# Fitting a minibinder to a DUF4178 domain

A methionine stands on one strand of the target, a DUF4178 domain-containing protein from Pseudomonadota, and two helices of a 76-residue minibinder meet over it.

Target sequence: MQIVLERGVDDIVFGMTEAELVTLLGEPDKVESDSEYGITRLFYYKRKLVLNIEDSNDSCLGWLEVHNHQARWLGLNPWTLAPDILLARLGHYLHDTYAVDDYGGMESYNFDRYWLELQYVLGDLSAFNFGVTYGADDRPLWPPR

Starting binder: MSFDFDFDFDFLADLLDGGLSEFLFMVQDLFDKFSNDRDDGDMSPEDVREKIKEILKEAMRYSQRREEKRKERAAR

Predicted complex (target, then binder):
Amino acid sequence: MQIVLERGVDDIVFGMTEAELVTLLGEPDKVESDSEYGITRLFYYKRKLVLNIEDSNDSCLGWLEVHNHQARWLGLNPWTLAPDILLARLGHYLHDTYAVDDYGGMESYNFDRYWLELQYVLGDLSAFNFGVTYGADDRPLWPPR
Amino acid sequence: MSFDFDFDFDFLADLLDGGLSEFLFMVQDLFDKFSNDRDDGDMSPEDVREKIKEILKEAMRYSQRREEKRKERAAR
Repeated sequence: MQIVLERGVDDIVFGMTEAELVTLLGEPDKVESDSEYGITRLFYYKRKLVLNIEDSNDSCLGWLEVHNHQARWLGLNPWTLAPDILLARLGHYLHDTYAVDDYGGMESYNFDRYWLELQYVLGDLSAFNFGVTYGADDRPLWPPR
Repeated sequence: MSFDFDFDFDFLADLLDGGLSEFLFMVQDLFDKFSNDRDDGDMSPEDVREKIKEILKEAMRYSQRREEKRKERAAR
């Protein structure tokens, strides 16, 4: 399972519709809809993925949560890296810095320009979460398929 | 290191009924962590469940912040 920032995970690509995702992955194990914010969340338990379909982005995939601790980014496994090493590598790669949201036993490290969130629980990386980025006109920069 | 849903079905059902399904994978990771922790000694399944419930109470503030971020993204 390969994480590609700004693009997706493996053959899962930002800009895919729910129908395209179901064709690729099969039926999700659970679907949660939030009509107030126009978000549909597709849960894949065996893959340990959550996929957000966003009405504000033409009802396309715009946000991914990676809970699969076997996933890799640039040949590295983020779940096996020391937190300061992972954050430094991301900061160097993105030429950006992160903000921290601290909730006691839980922390989120956010590269907001890149819609990237690292969720930590009791000092261990739990989830690697990221979305499509936006251009100067506030339109999503859909990766090519 | 799969989470055994049959073993923890009642706890999982409470999570799903409470609208906490976004924490499903985090709960799985915590069960694995506490069940494999050799340095702190063995915890009973009930002790593990109570520890995770404590963490989930803190996670409710996190969930509220996550909802605010989703609102900000949706307003684009």

All structures and outcomes here are computed, and no binding has been measured. Each round mutates the incumbent, the best binder so far, and is judged against it.

## Helix 2 and its partner helix

Round 1: what does S21Y do?

Prediction: binding is about as likely as before. The binder trades a hydrogen bond to target Glu32 for ring packing against target Lys30 and Phe43, apparently an even exchange. Ser21 stays.

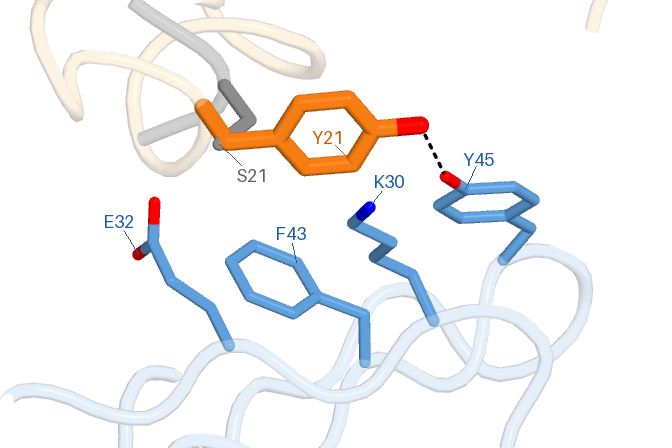
S21Y, with the old side chain gray, the new one orange, and target Lys30, Glu32, Phe43 and Tyr45 blue. Dashes in these pictures mark polar contacts in a single prediction; some don't hold up in repeat predictions, and the text doesn't count them.

Round 2: how does F25Y+D29S fare?

Prediction: the model finds it far less likely to bind. In the incumbent, Phe25 nestles among target Tyr45, Lys48, Val50 and His67, while Asp29 hydrogen-bonds to target His69 and Ser126. The variant cannot be placed reliably, so neither the added hydroxyl nor the missing carboxylate can be singled out.

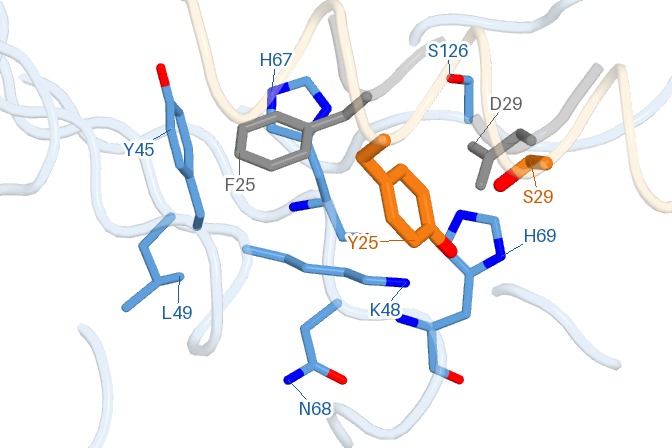
F25Y+D29S laid onto the earlier pose, near target Tyr45, Lys48, His67, His69 and Ser126.

Round 3: what follows from F23I+K71M+R73E?

Prediction: binding becomes less likely. The binder shifts, with Ile23 losing a faint contact with target Met106 and Met71 still against target Tyr37. Binder Glu73 forfeits the arginine's salt bridge to target Glu54 and its backbone hydrogen bonds, and lies near target Asp138. Charge reversal is a plausible cause, though not isolated.

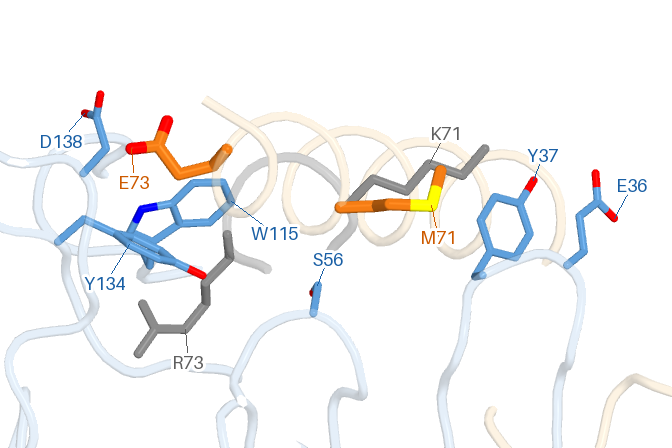
R73E and K71M near target Tyr37, Trp115, Tyr134 and Asp138, with the old binder laid onto the new pose.

Round 4: what about F25L+L30M?

Prediction: the modelled chance of binding drops sharply. Leucine removes the binder's ring beside target Tyr45, and flexible methionine replaces the leucine on target Val121. Poorer packing may be responsible, but there is no dependable pose to inspect.

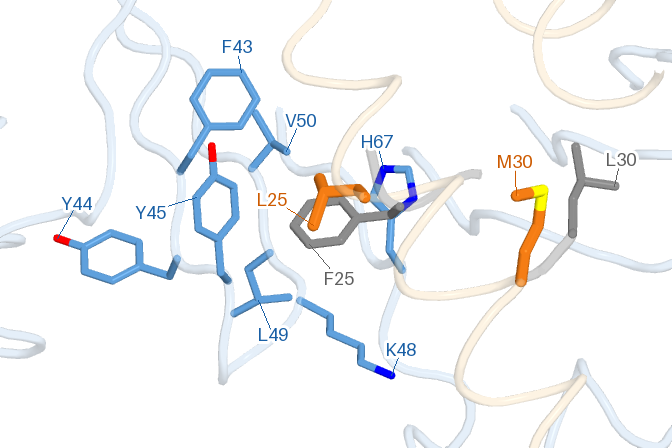
F25L+L30M, with target Tyr45, Lys48, Val50 and His67.

Round 5: where does F23L+M26N lead?

Prediction: this variant is less likely to bind. Its placement is uncertain, but binder Met26 normally rests on target Met106 and Val121, with Phe23 grazing the former. A short, polar asparagine probably suits that greasy patch poorly, although either mutation could matter.

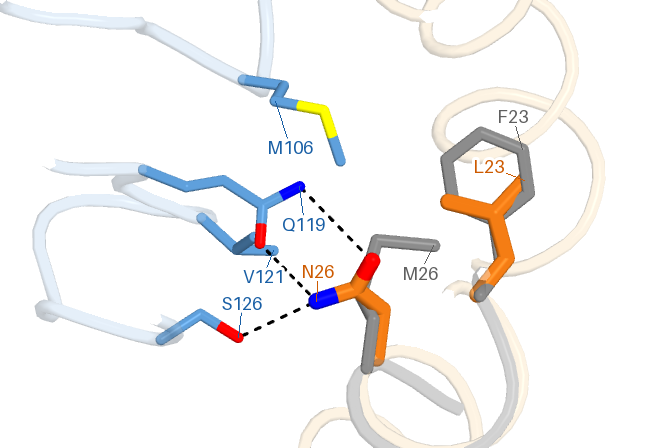
F23L+M26N, with target Met106, Gln119, Val121 and Ser126.

Round 6: what is the effect of F31L?

Prediction: the design is more likely to bind, by the model, and becomes the incumbent. Neither side chain keeps steady contact with the target. Elsewhere, binder Ile55 gains packing on target Gly105, and binder Glu58 on target Tyr103 and Gly104. Perhaps the smaller residue lets the helices settle differently.

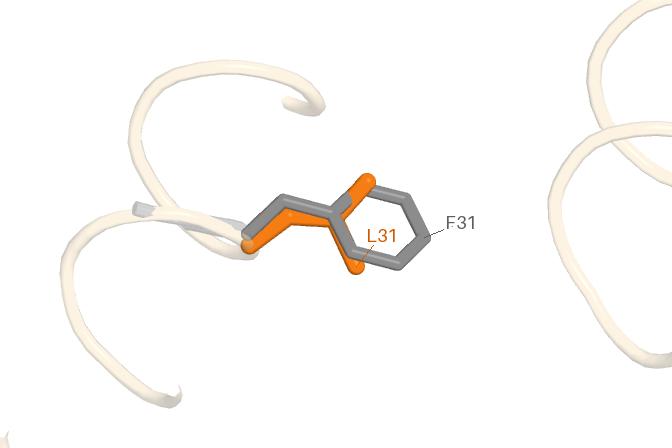
F31L, with no target residue near enough to draw.

## Charged contacts and the aromatic patch

Round 7: how does F25L+R65Q+R70G compare?

Prediction: it is less likely to bind. Binder Leu25 no longer reaches target Val50, Gln65 swaps a salt bridge with target Asp101 for contact with target Tyr103, and Gly70 lets go of target Ile39. Glycine also tends to weaken helices, so all three may contribute.

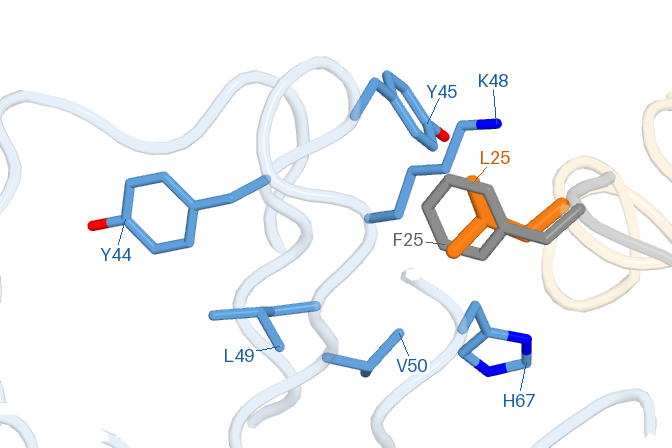
F25L among target Tyr45, Lys48, Val50 and His67.

Round 8: what does R70E do alone?

Prediction: the likelihood of binding hardly moves. Glutamate keeps the packing on target Ile39 and turns a like-charge encounter with target Arg41 into a salt bridge. The contacts do not explain why this brings no gain, and the binder retains Arg70.

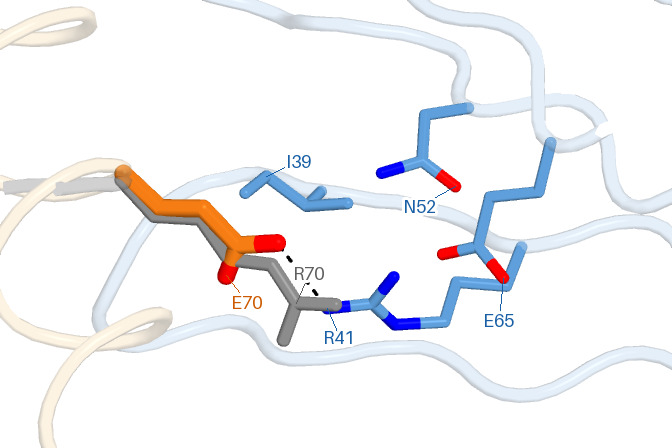
R70E beside target Ile39 and Arg41.

Round 9: what comes of L24R+E67K?

Prediction: the model rates binding as more likely, and both mutations carry forward. Binder Arg24 lies against target Tyr45, as leucine does. Binder Lys67 forms a salt bridge with target Asp34, where glutamate faces a like charge. That pairing may outweigh the lysine's closeness to target Arg41, but neither mutation is tested alone.

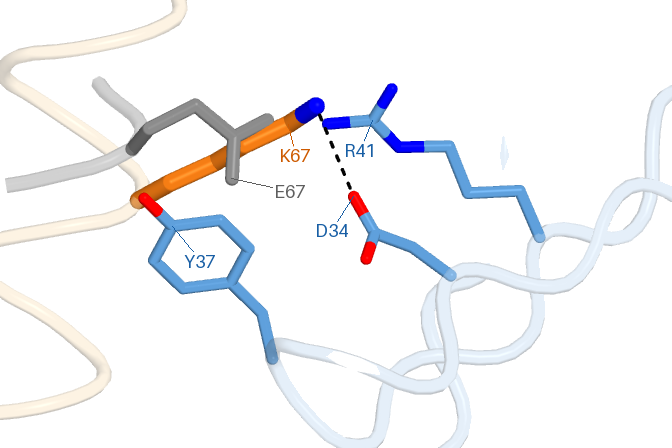
E67K with target Asp34, Tyr37 and Arg41.

## Along helix 3

Round 10: how does R66Y fare?

Prediction: modelled binding is less likely. Tyrosine packs against target Trp63 and hydrogen-bonds to it, but cannot replace the arginine's salt bridge to target Glu65. Binder Tyr62 and Lys69 also lose contacts, suggesting that arginine helps seat this stretch.

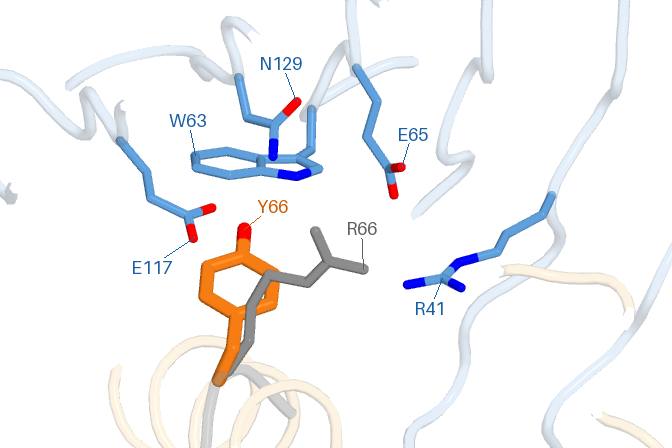
R66Y near target Arg41, Trp63, Glu65 and Glu117.

Round 11: what happens with K51D?

Prediction: the variant is less likely to bind. The binder's long lysine reaches target Leu122, whereas aspartate makes no lasting contact. Lysine's hydrocarbon stem may be what counts, and new packing elsewhere on target Met106 does not appear to compensate.

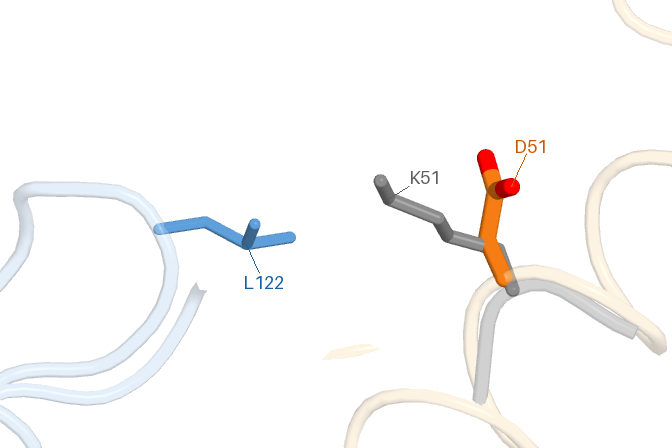
K51D beside target Leu122.

Round 12: and E58S?

Prediction: the model sees little difference, so the binder keeps Glu58. Glutamate hydrogen-bonds to the target backbone at Gly105 and Met106, and serine does so at Tyr103 and Gly104. This loop seems to accept either polar partner.

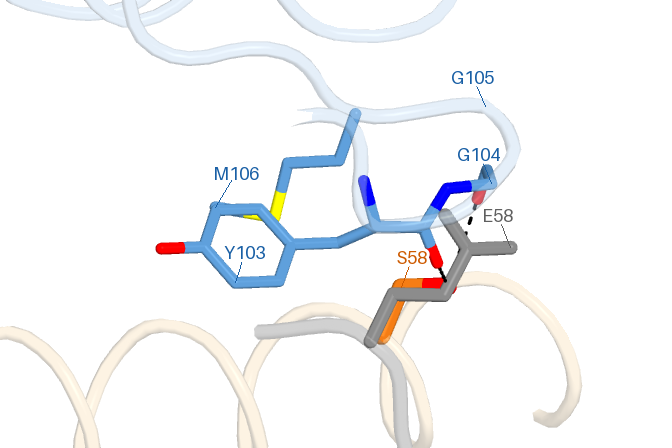
E58S against target Tyr103, Gly104, Gly105 and Met106.

## Across both contact helices

Round 13: what does F25W+E68M+R70N bring?

Prediction: binding is more likely, making this the incumbent. Binder Trp25 meets the same target residues as phenylalanine with a broader ring, while Met68, like the glutamate it replaces, only brushes target Tyr37. Binder Asn70 stays on target Trp63 but gives up the salt bridge that Arg70 by now makes with target Glu54. No single mutation can take the credit.

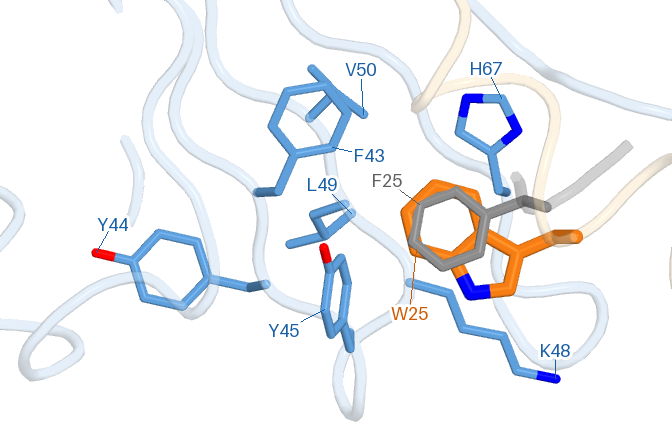
F25W among target Tyr45, Lys48, Val50 and His67.

Round 14: how does R61E compare?

Prediction: it is about equally likely to bind and is not adopted. Glutamate loses a hydrogen bond to the backbone of target Tyr103 but still leans on that residue. Charge seems to matter little here.

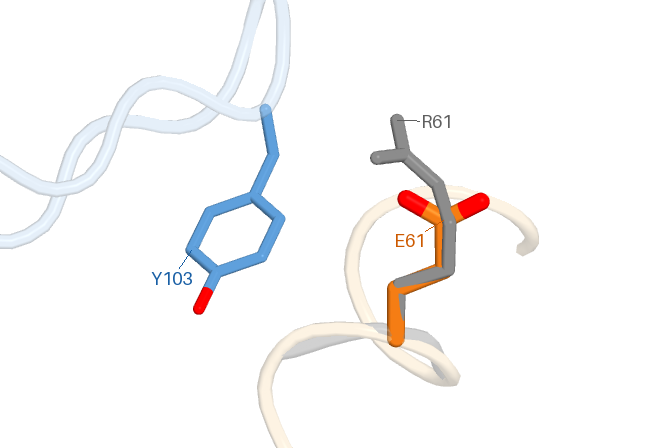
R61E beside target Tyr103.

Round 15: what results from W25F+N70E?

Prediction: by the model, the pair makes binding less likely. Binder Phe25 keeps the tryptophan's partners, while Glu70 leaves target Trp63 for target Ile39 and comes near target Glu54. Repulsion may contribute, but glutamate is tolerated here in round 8, so its surroundings or the smaller ring may also matter.

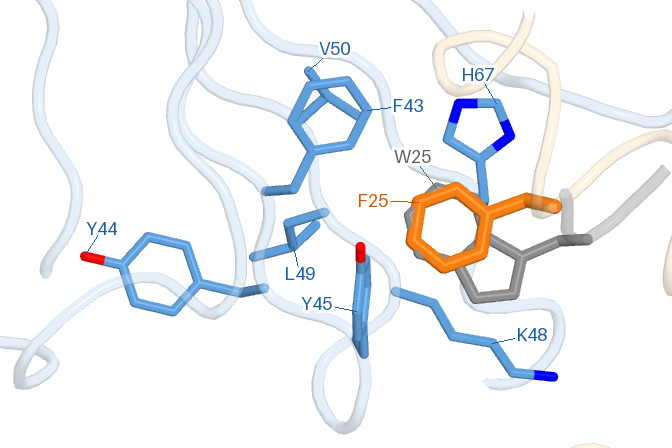
W25F with target Tyr45, Lys48, Val50 and His67.

Round 16: what about F23E+K69R?

Prediction: the design is far less likely to bind. Binder Glu23 loses the ring's packing on target Met106, and Arg69 abandons target Asp101 for target Glu117 and Trp63. The binder shifts, and its Phe34 and Ile55 come off target Leu122. Either mutation could drive the rearrangement.

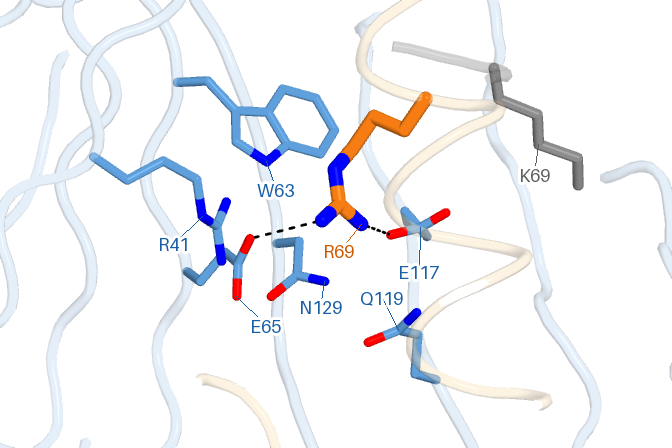
K69R near target Trp63, Glu65 and Glu117, with the old binder laid onto the new pose.

Round 17: where does E22S+W25F lead?

Prediction: the chance of binding is much the same, and the incumbent stands. Binder Ser22 sheds both a salt bridge to target Arg41 and a like-charge contact with target Glu32, which may cancel. Binder Phe25 again keeps the tryptophan's partners, suggesting that the larger ring is not essential.

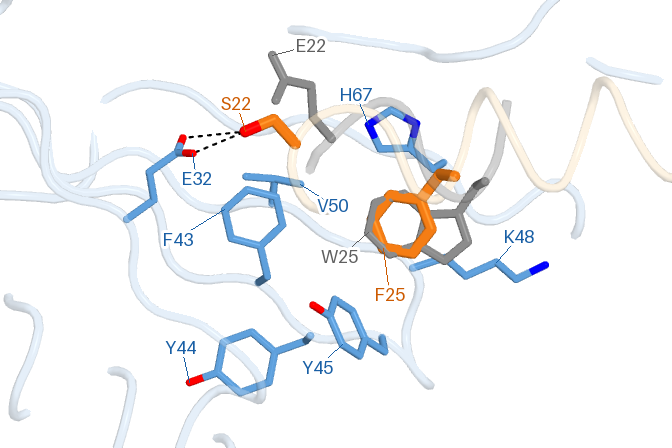
E22S+W25F with target Glu32, Phe43, Tyr45, Val50 and His67.

## What the target favors

The best design comes from round 13 and carries L24R+F25W+F31L+E67K+E68M+R70N. It is predicted to be far more likely to bind than the start, with a confidently modelled interface.

Final binder: MSFDFDFDFDFLADLLDGGLSEFRWMVQDLLDKFSNDRDDGDMSPEDVREKIKEILKEAMRYSQRRKMKNKERAAR

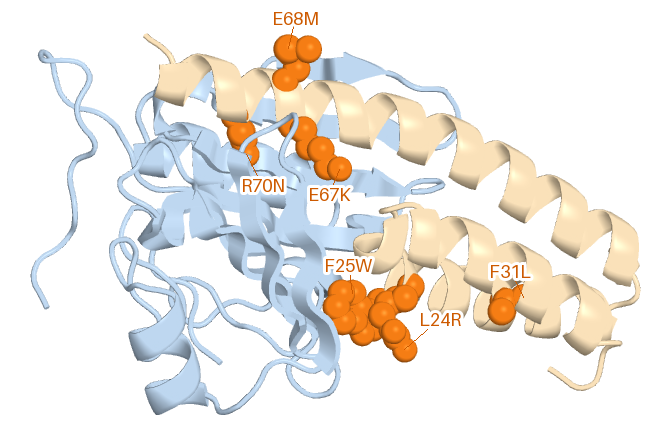
The final complex, with the target pale blue, the binder pale orange, and side chains that differ from the start as orange spheres.

On binder helix 2, the predictions favor tryptophan or phenylalanine at 25, against target Tyr45, Lys48, Val50 and His67. Hydrophobic binder residues at 23, 26, 30 and 34, joined by Ile55 and the long Lys51 of helix 3, cover target Met106, Val121 and Leu122. Behind the interface, leucine is preferred to phenylalanine at 31.

On helix 3, binder Tyr62 rests on target Tyr103 and Met106, though it is never varied. Beyond it, the predictions favor positive side chains facing acids: binder Arg65 and Lys69 at target Asp101, Arg66 at target Glu65 or Glu117, Lys67 at target Asp34, and Arg73 at target Glu54. Binder positions 21, 58 and 61 tolerate the alternatives tried.

The predictions argue against aspartate at binder position 51 and tyrosine at 66. More tentatively, since these come in combinations, they disfavor leucine or tyrosine at 25, polar residues at 23 or 26, arginine at 69, glycine at 70 and an acid at 73.